# Reading a minibinder interface on a GCN5 family acetyltransferase

The target is a GCN5 family acetyltransferase from Sphingomonadaceae: MSNYLWRNMRADDLAGVVSVAAVSFPSHFEGHNCFQERFAVFPQGCFSLTSADALRGYLIAYPWPLGSIPPLNSLLGILSEPGDALYLHDLALHPDVRGQGYTRSIVERVAREMSQLGARRIALVSVNDTVGFWQGMGFGSVTGDDAITQKLESYGDRSSYMIREL

The starting binder has 73 residues: MDKLIVHELIQDPEYDDQGIAFVRDPNGRKFRVPYYIFEDKNGEYLNLGFWMERDGKTAFFRAMIYLPNLVFE

Predicted starting complex, target first:
Amino acid sequence: MSNYLWRNMRADDLAGVVSVAAVSFPSHFEGHNCFQERFAVFPQGCFSLTSADALRGYLIAYPWPLGSIPPLNSLLGILSEPGDALYLHDLALHPDVRGQGYTRSIVERVAREMSQLGARRIALVSVNDTVGFWQGMGFGSVTGDDAITQKLESYGDRSSYMIREL
Amino acid sequence: MDKLIVHELIQDPEYDDQGIAFVRDPNGRKFRVPYYIFEDKNGEYLNLGFWMERDGKTAFFRAMIYLPNLVFE
């Protein structure tokens, strides 16, 4: 009877987060120090999907300038950099818990909680042909921006920068 | 920049290093925000953050308040 629940991330979760990330994003490795920095910057935007015995998902989000895409596998470098939006950097589920509504539930929780903290927009990069999934959760694609288009090239042909108004 | 005055901290019922802070800025604006207690080489501090509007623009404000420096009213 393993029920998984979303809760705010804790420092002790980071090893499990790295493990889920490795399974979920094998071609986009990010080091433990990147997760640690993002957690320290804005722990309120970081969540773990856990049961008594396991961590099986995570979400990492942090304040960031709208219209800018942070680099992959790199330190943010700036703890005080002002951001006018929430950037949803990572949302990953271990294969064992996929298809059970956990993604939608955390995205809606984040939207609600960050709106209560004054955020007005969430931005993300959709990858692997997931634009339709994110559109179903209120995100819209942004097109016609040369800087965004150039940065998206590092994510592959089927990526899109998307924004949800809160 | 503006300093936050902590009116109240309500500790999380499960975790003693987090909870809800009720804070206000010098202009009297009130905020209800989650806090975490982290530690660095200078000691323990409250870590909290939120977005606010200034001059018609939304900006993120982060506060790190070392525990000895907390001001309650």

The binder's strands lie across target residues F39 to Q44, where a helix runs into a loop, and over a largely hydrophobic pocket that includes F42, P63, L86, M114 and L117. Target arginines R10 and R120 flank the site.

All structures here, and all gains, losses and neutral effects, are computational estimates rather than measurements. Mutations are always in the binder, and each mutant is compared with the parent sequence, the best design up to that point.

## The strands facing the pocket and the Q44 loop

Q: Binder T58, on strand 5, only grazes target D84, G118 and R120. Is T58→R bad news for binding?

A: No, the prediction is neutral, and the parent sequence stays. R58 rests against target D84 and R120 and hydrogen-bonds to the G118 backbone. Repulsion from R120 and a lost backbone bond between binder F60 and target G83 may cancel these gains.

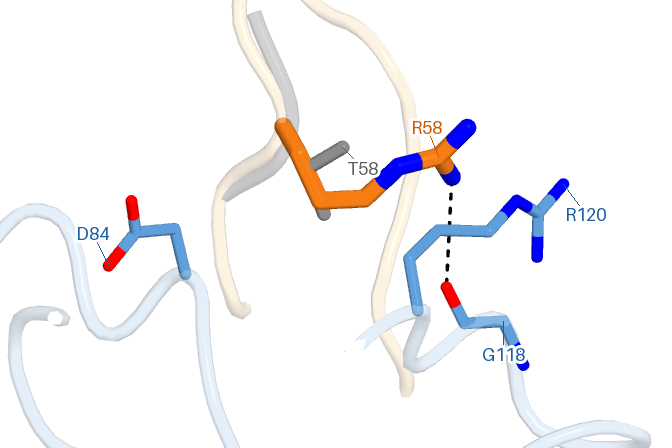
T58→R beside target D84, G118 and R120, with the old side chain gray, the new one orange and target residues blue. These views use one predicted model apiece and draw its polar contacts as dashes; only those that persist from model to model count as bonds in the text.

Q: Binder Y36 on strand 3 lies against target P43 and Q44, while binder L48 on strand 4 brushes Q44. Do Y36→F and L48→I leave affinity unchanged?

A: No, predicted affinity increases, and both mutations enter the parent sequence. F36 adds contact with target N8, I48 remains peripheral, and binder T58 settles against target R120, although hydrogen bonds to target R10 and Q44 disappear. A ring without a hydroxyl may suit this patch better, but neither mutation can be credited alone.

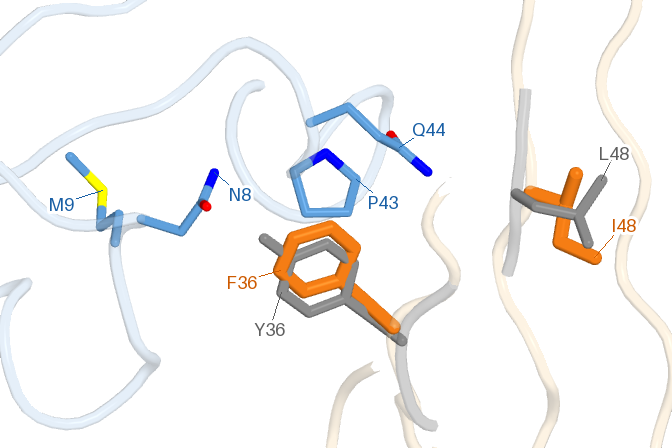
Y36→F and L48→I with target N8, M9, P43 and Q44.

Q: Binder W51, on strand 4, fills the target pocket and hydrogen-bonds to the backbone at G83 and L117. What is the expected effect of W51→I?

A: It is expected to diminish binding greatly and is not kept. No reliable bound arrangement emerges. Isoleucine is probably too small for the pocket, and it lacks the indole NH that can donate a hydrogen bond.

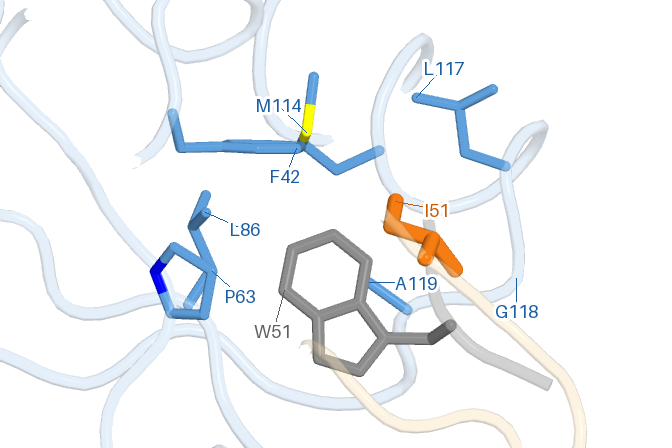
W51→I among target F42, P63, L86, M114 and L117.

Q: Binder F60, on strand 5, contacts target F42, P63 and G83. Is F60→P bad news for binding?

A: No, it is good news: predicted binding rises, and P60 is carried forward. Proline sits against target P82 and G83. Binder Y15 gains contact with target R7, and binder T58 trades packing for a hydrogen bond to target R120. The compact ring may fit this target loop better, despite some contacts lost elsewhere.

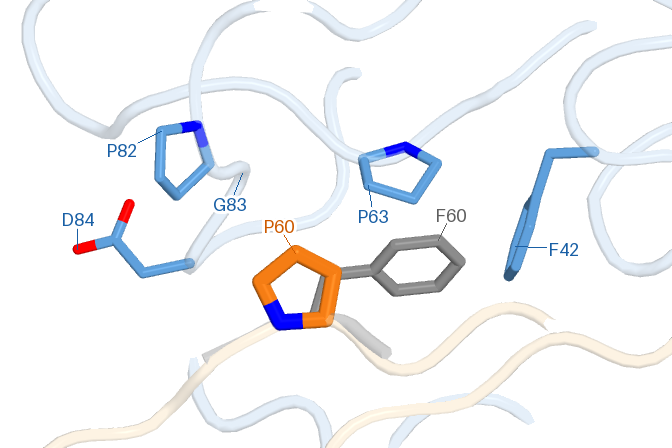
F60→P with target F42, P63, P82 and G83.

## Around target R10 and P43

Q: Binder Q18, on strand 2, scarcely reaches target N8 and R10. Does Q18→R leave affinity intact?

A: No, modelled affinity drops, so Q18 stays. R18 hydrogen-bonds to the backbone of target N8 and M9, but brings a positive charge close to R10. Repulsion plausibly outweighs the new bonds.

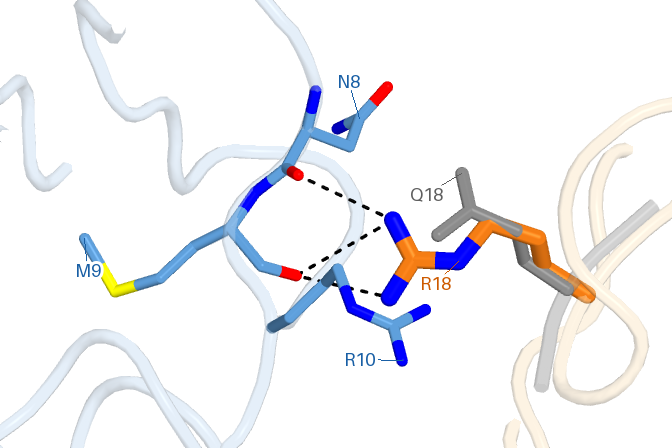
Q18→R near target N8, M9 and R10.

Q: Binder loop residue D16 makes only glancing contact with target R10. What is the expected effect of D16→E?

A: It is expected to have essentially no effect, and the parent sequence stands. E16 makes no lasting target contact. The charge is conserved, and there is probably little interaction to lose.

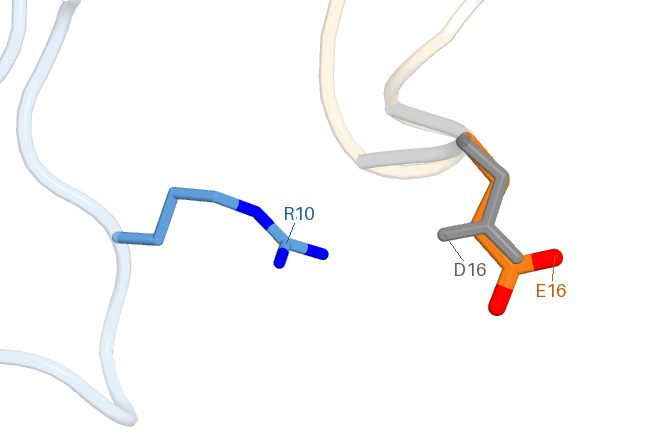
D16→E near target R10.

Q: Binder F36 touches target N8, P43 and Q44. Binder N47, on strand 4, touches target P43 and hydrogen-bonds to Q44 and the A40 backbone. Are F36→H and N47→S bad news for binding?

A: Yes, predicted binding suffers badly, and the pair is dropped. H36 loses target N8, while S47 retains only its backbone bond to target Q44. Both a more polar ring and a shorter side chain could contribute.

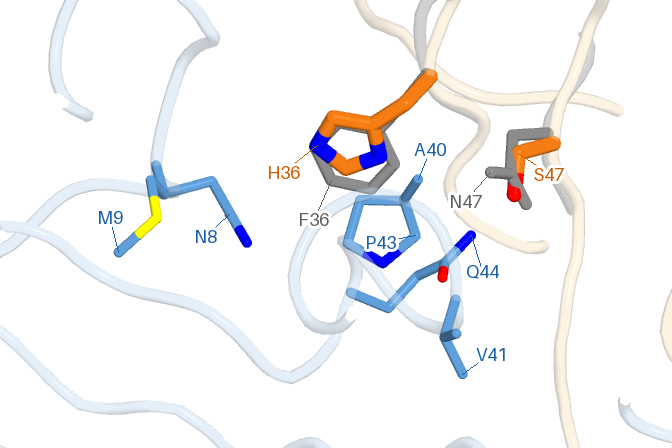
F36→H and N47→S with target N8, A40, P43 and Q44.

Q: Binder Y15, in a loop, lies against target R7 and R10. Does Y15→S leave affinity intact?

A: No, computed affinity falls steeply, so Y15 stays. Serine hardly reaches target R10, and the salt bridge from binder D17 to that arginine also goes. A broad aromatic face probably supports arginine side chains in a way serine cannot.

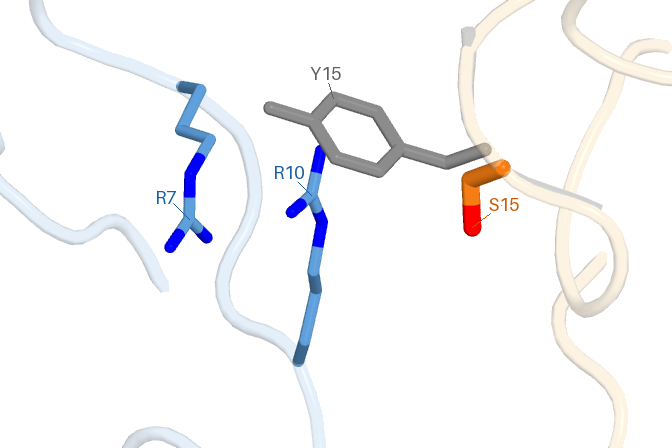
Y15→S beside target R7 and R10.

## The F39 to Q44 stretch and its surroundings

Q: Binder N47 engages target A40, P43 and Q44, and its strand neighbor G49 skims target F42, Q44 and L117. What is the expected effect of N47→Q with G49→D?

A: Binding is expected to weaken sharply, and neither is kept. Q47 holds only the bond to target A40, while D49 contacts target F42 and bonds through its backbone to Q44. Placing a charge beside hydrophobic residues may be costly, though the longer glutamine could also matter.

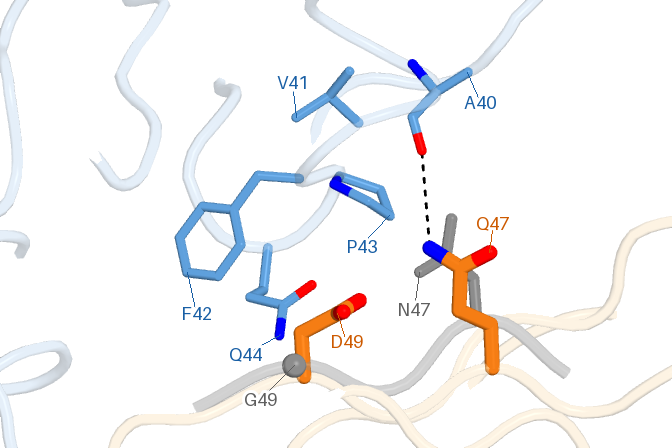
N47→Q and G49→D with target A40, F42, P43 and Q44.

Q: Binder F38, on strand 3, covers target F39, A40 and P43, and binder N47 meets target A40, P43 and Q44. Are F38→I and N47→H bad news for binding?

A: No, the predicted news is neutral, and the parent sequence is retained. I38 keeps the same partners. H47 lies against target V41, F42 and P43 and hydrogen-bonds to Q44 and the V41 backbone. Both may be adequate substitutes, or their effects may cancel.

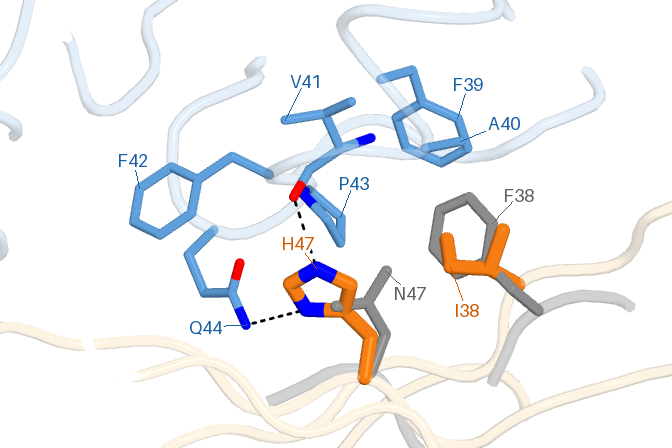
F38→I and N47→H along target F39 to Q44.

Q: Binder P34, on strand 3, rests on target L117, and binder T58 hydrogen-bonds to target R120. Do P34→Y and T58→E leave affinity intact?

A: No, predicted affinity drops a long way, and both are discarded. E58 forms a salt bridge with target R120, while Y34 leaves target L117 for N8 and Q44. Losing proline's packing and backbone constraint may outweigh the charge pairing, but the two effects are not separated.

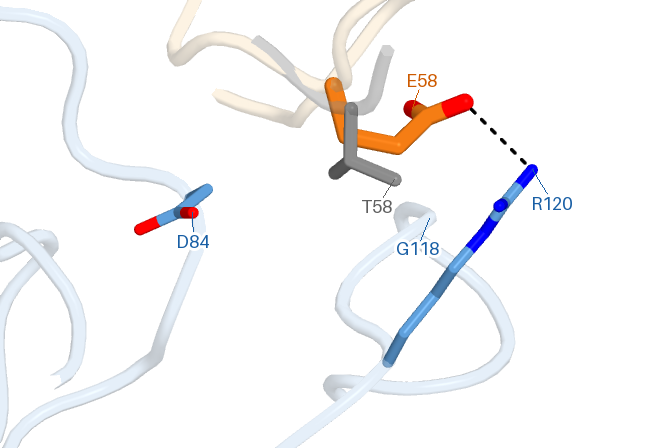
T58→E with target D84, G118 and R120.

Q: Binder F36 sits against target N8, P43 and Q44. What is the expected effect of F36→W?

A: It is expected to diminish binding severely, so F36 stays. Tryptophan touches the same residues, but binder Y15, N47 and T58 each lose an interaction. The larger ring may push the surrounding interface out of place.

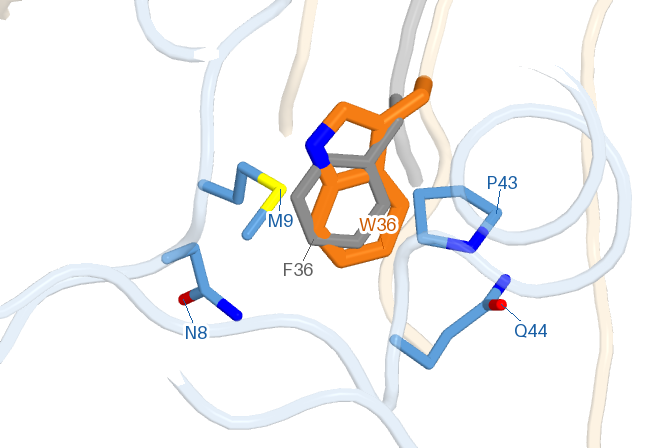
F36→W with target N8, M9, P43 and Q44.

Q: With binder F36 on that same patch and binder I48 just brushing target Q44, are F36→E and I48→T bad news for binding?

A: Yes, modelled binding suffers heavily, and the mutant is set aside. Its placement is too uncertain for contacts to be read. Glutamate may be a poor partner for target P43, and threonine may weaken the binder's own packing.

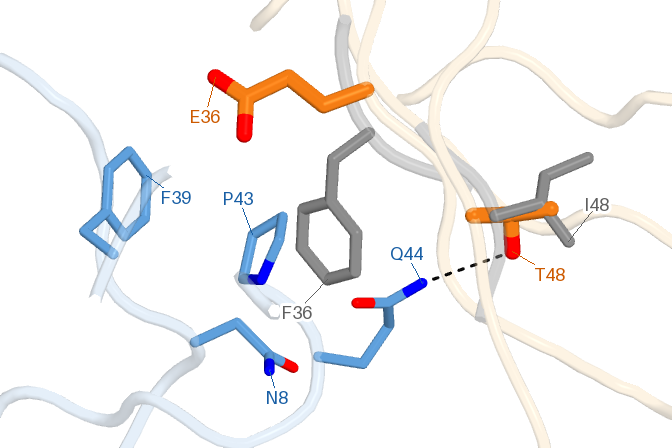
F36→E and I48→T with target N8, F39, P43 and Q44.

Q: Binder F38 contacts target F39, A40 and P43. Does F38→L leave affinity intact?

A: Predicted affinity actually increases, and L38 joins the parent sequence. Leucine keeps the same partners, binder D16 gains a salt bridge to target R10, and binder N47 bonds to target Q44 through its side chain instead of its backbone. Hydrogen bonds to target R120 and V41 are lost. Leucine may fit the helix end more comfortably, though the contacts do not settle why.

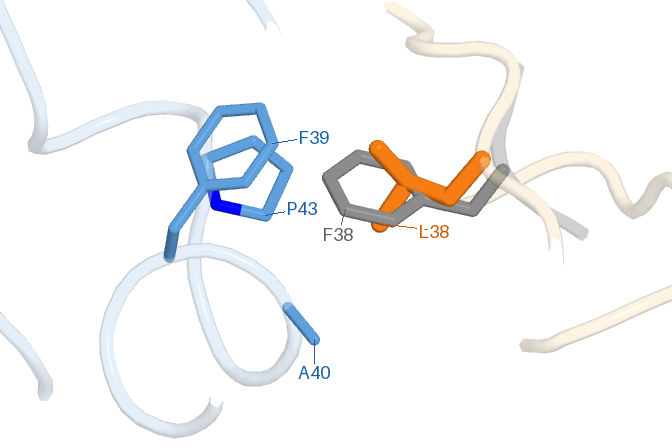
F38→L against target F39, A40 and P43.

## The R10 edge and the L117 surface

Q: Binder loop residue D17 forms a salt bridge with target R10. What is the expected effect of D17→L?

A: Little or no effect is expected, and D17 stays. L17 finds no stable partner, binder D16 loses its salt bridge too, and binder Y15 loses target R7. These interactions seem dispensable, which suggests that Y15 matters mainly through its packing against target R10.

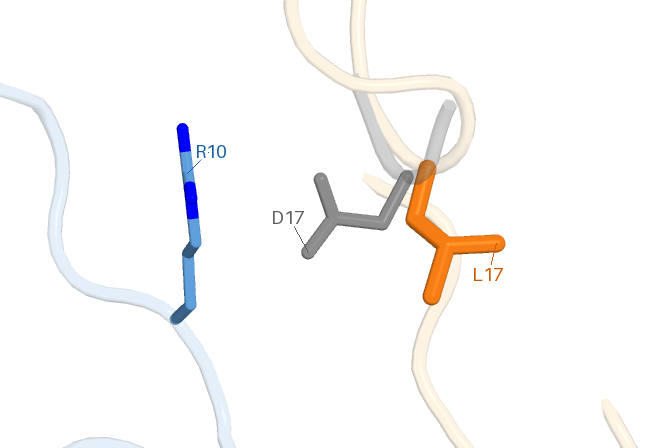
D17→L near target R10.

Q: On strand 4, binder G49 skims target F42, Q44 and L117, and binder F50 leans on L117. Are G49→T and F50→L bad news for binding?

A: Yes, predicted binding is much weaker, and neither is adopted. T49 presses on target F42, L50 nearly loses target L117, and binder N47 no longer bonds to target A40. Crowding at position 49, reduced packing at 50, or both may be responsible.

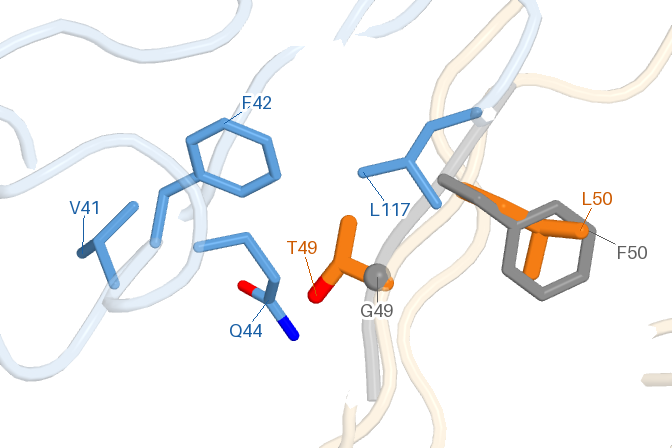
G49→T and F50→L with target V41, F42, Q44 and L117.

## What the target wants from a binder

The best design carries Y36→F, L48→I, F60→P and F38→L, and is predicted to bind far better than the start: MDKLIVHELIQDPEYDDQGIAFVRDPNGRKFRVPYFILEDKNGEYLNIGFWMERDGKTAPFRAMIYLPNLVFE

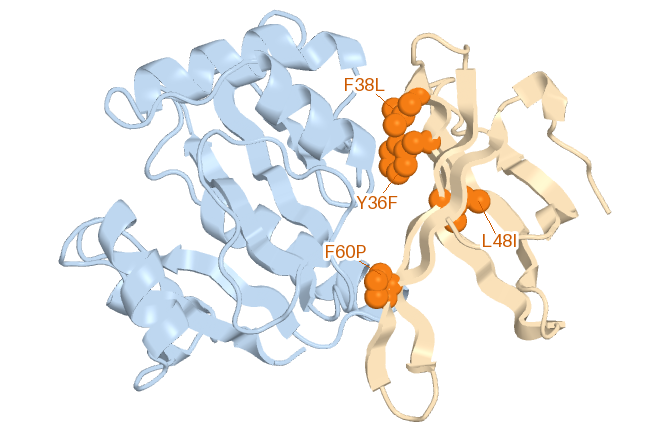
The final complex, with the target pale blue, the binder pale orange and side chains that differ from the start as orange spheres.

The predictions favor two aromatic anchors on the binder: W51 in the hydrophobic pocket and Y15 against target R10. Around target P43, they favor hydrophobic side chains of a suitable size, namely binder F36 and L38. Binder position 60 does better with proline than phenylalanine. Position 47 appears to suit a polar residue that both packs and hydrogen-bonds, such as asparagine or histidine, and keeping binder P34, G49 and F50 looks prudent, although this evidence comes from paired mutations.

The predictions disfavor shrinking either anchor, placing arginine at binder position 18 near target R10, and putting tryptophan, or possibly a polar residue, at position 36. Salt bridges at the edges appear to count for less than a good fit.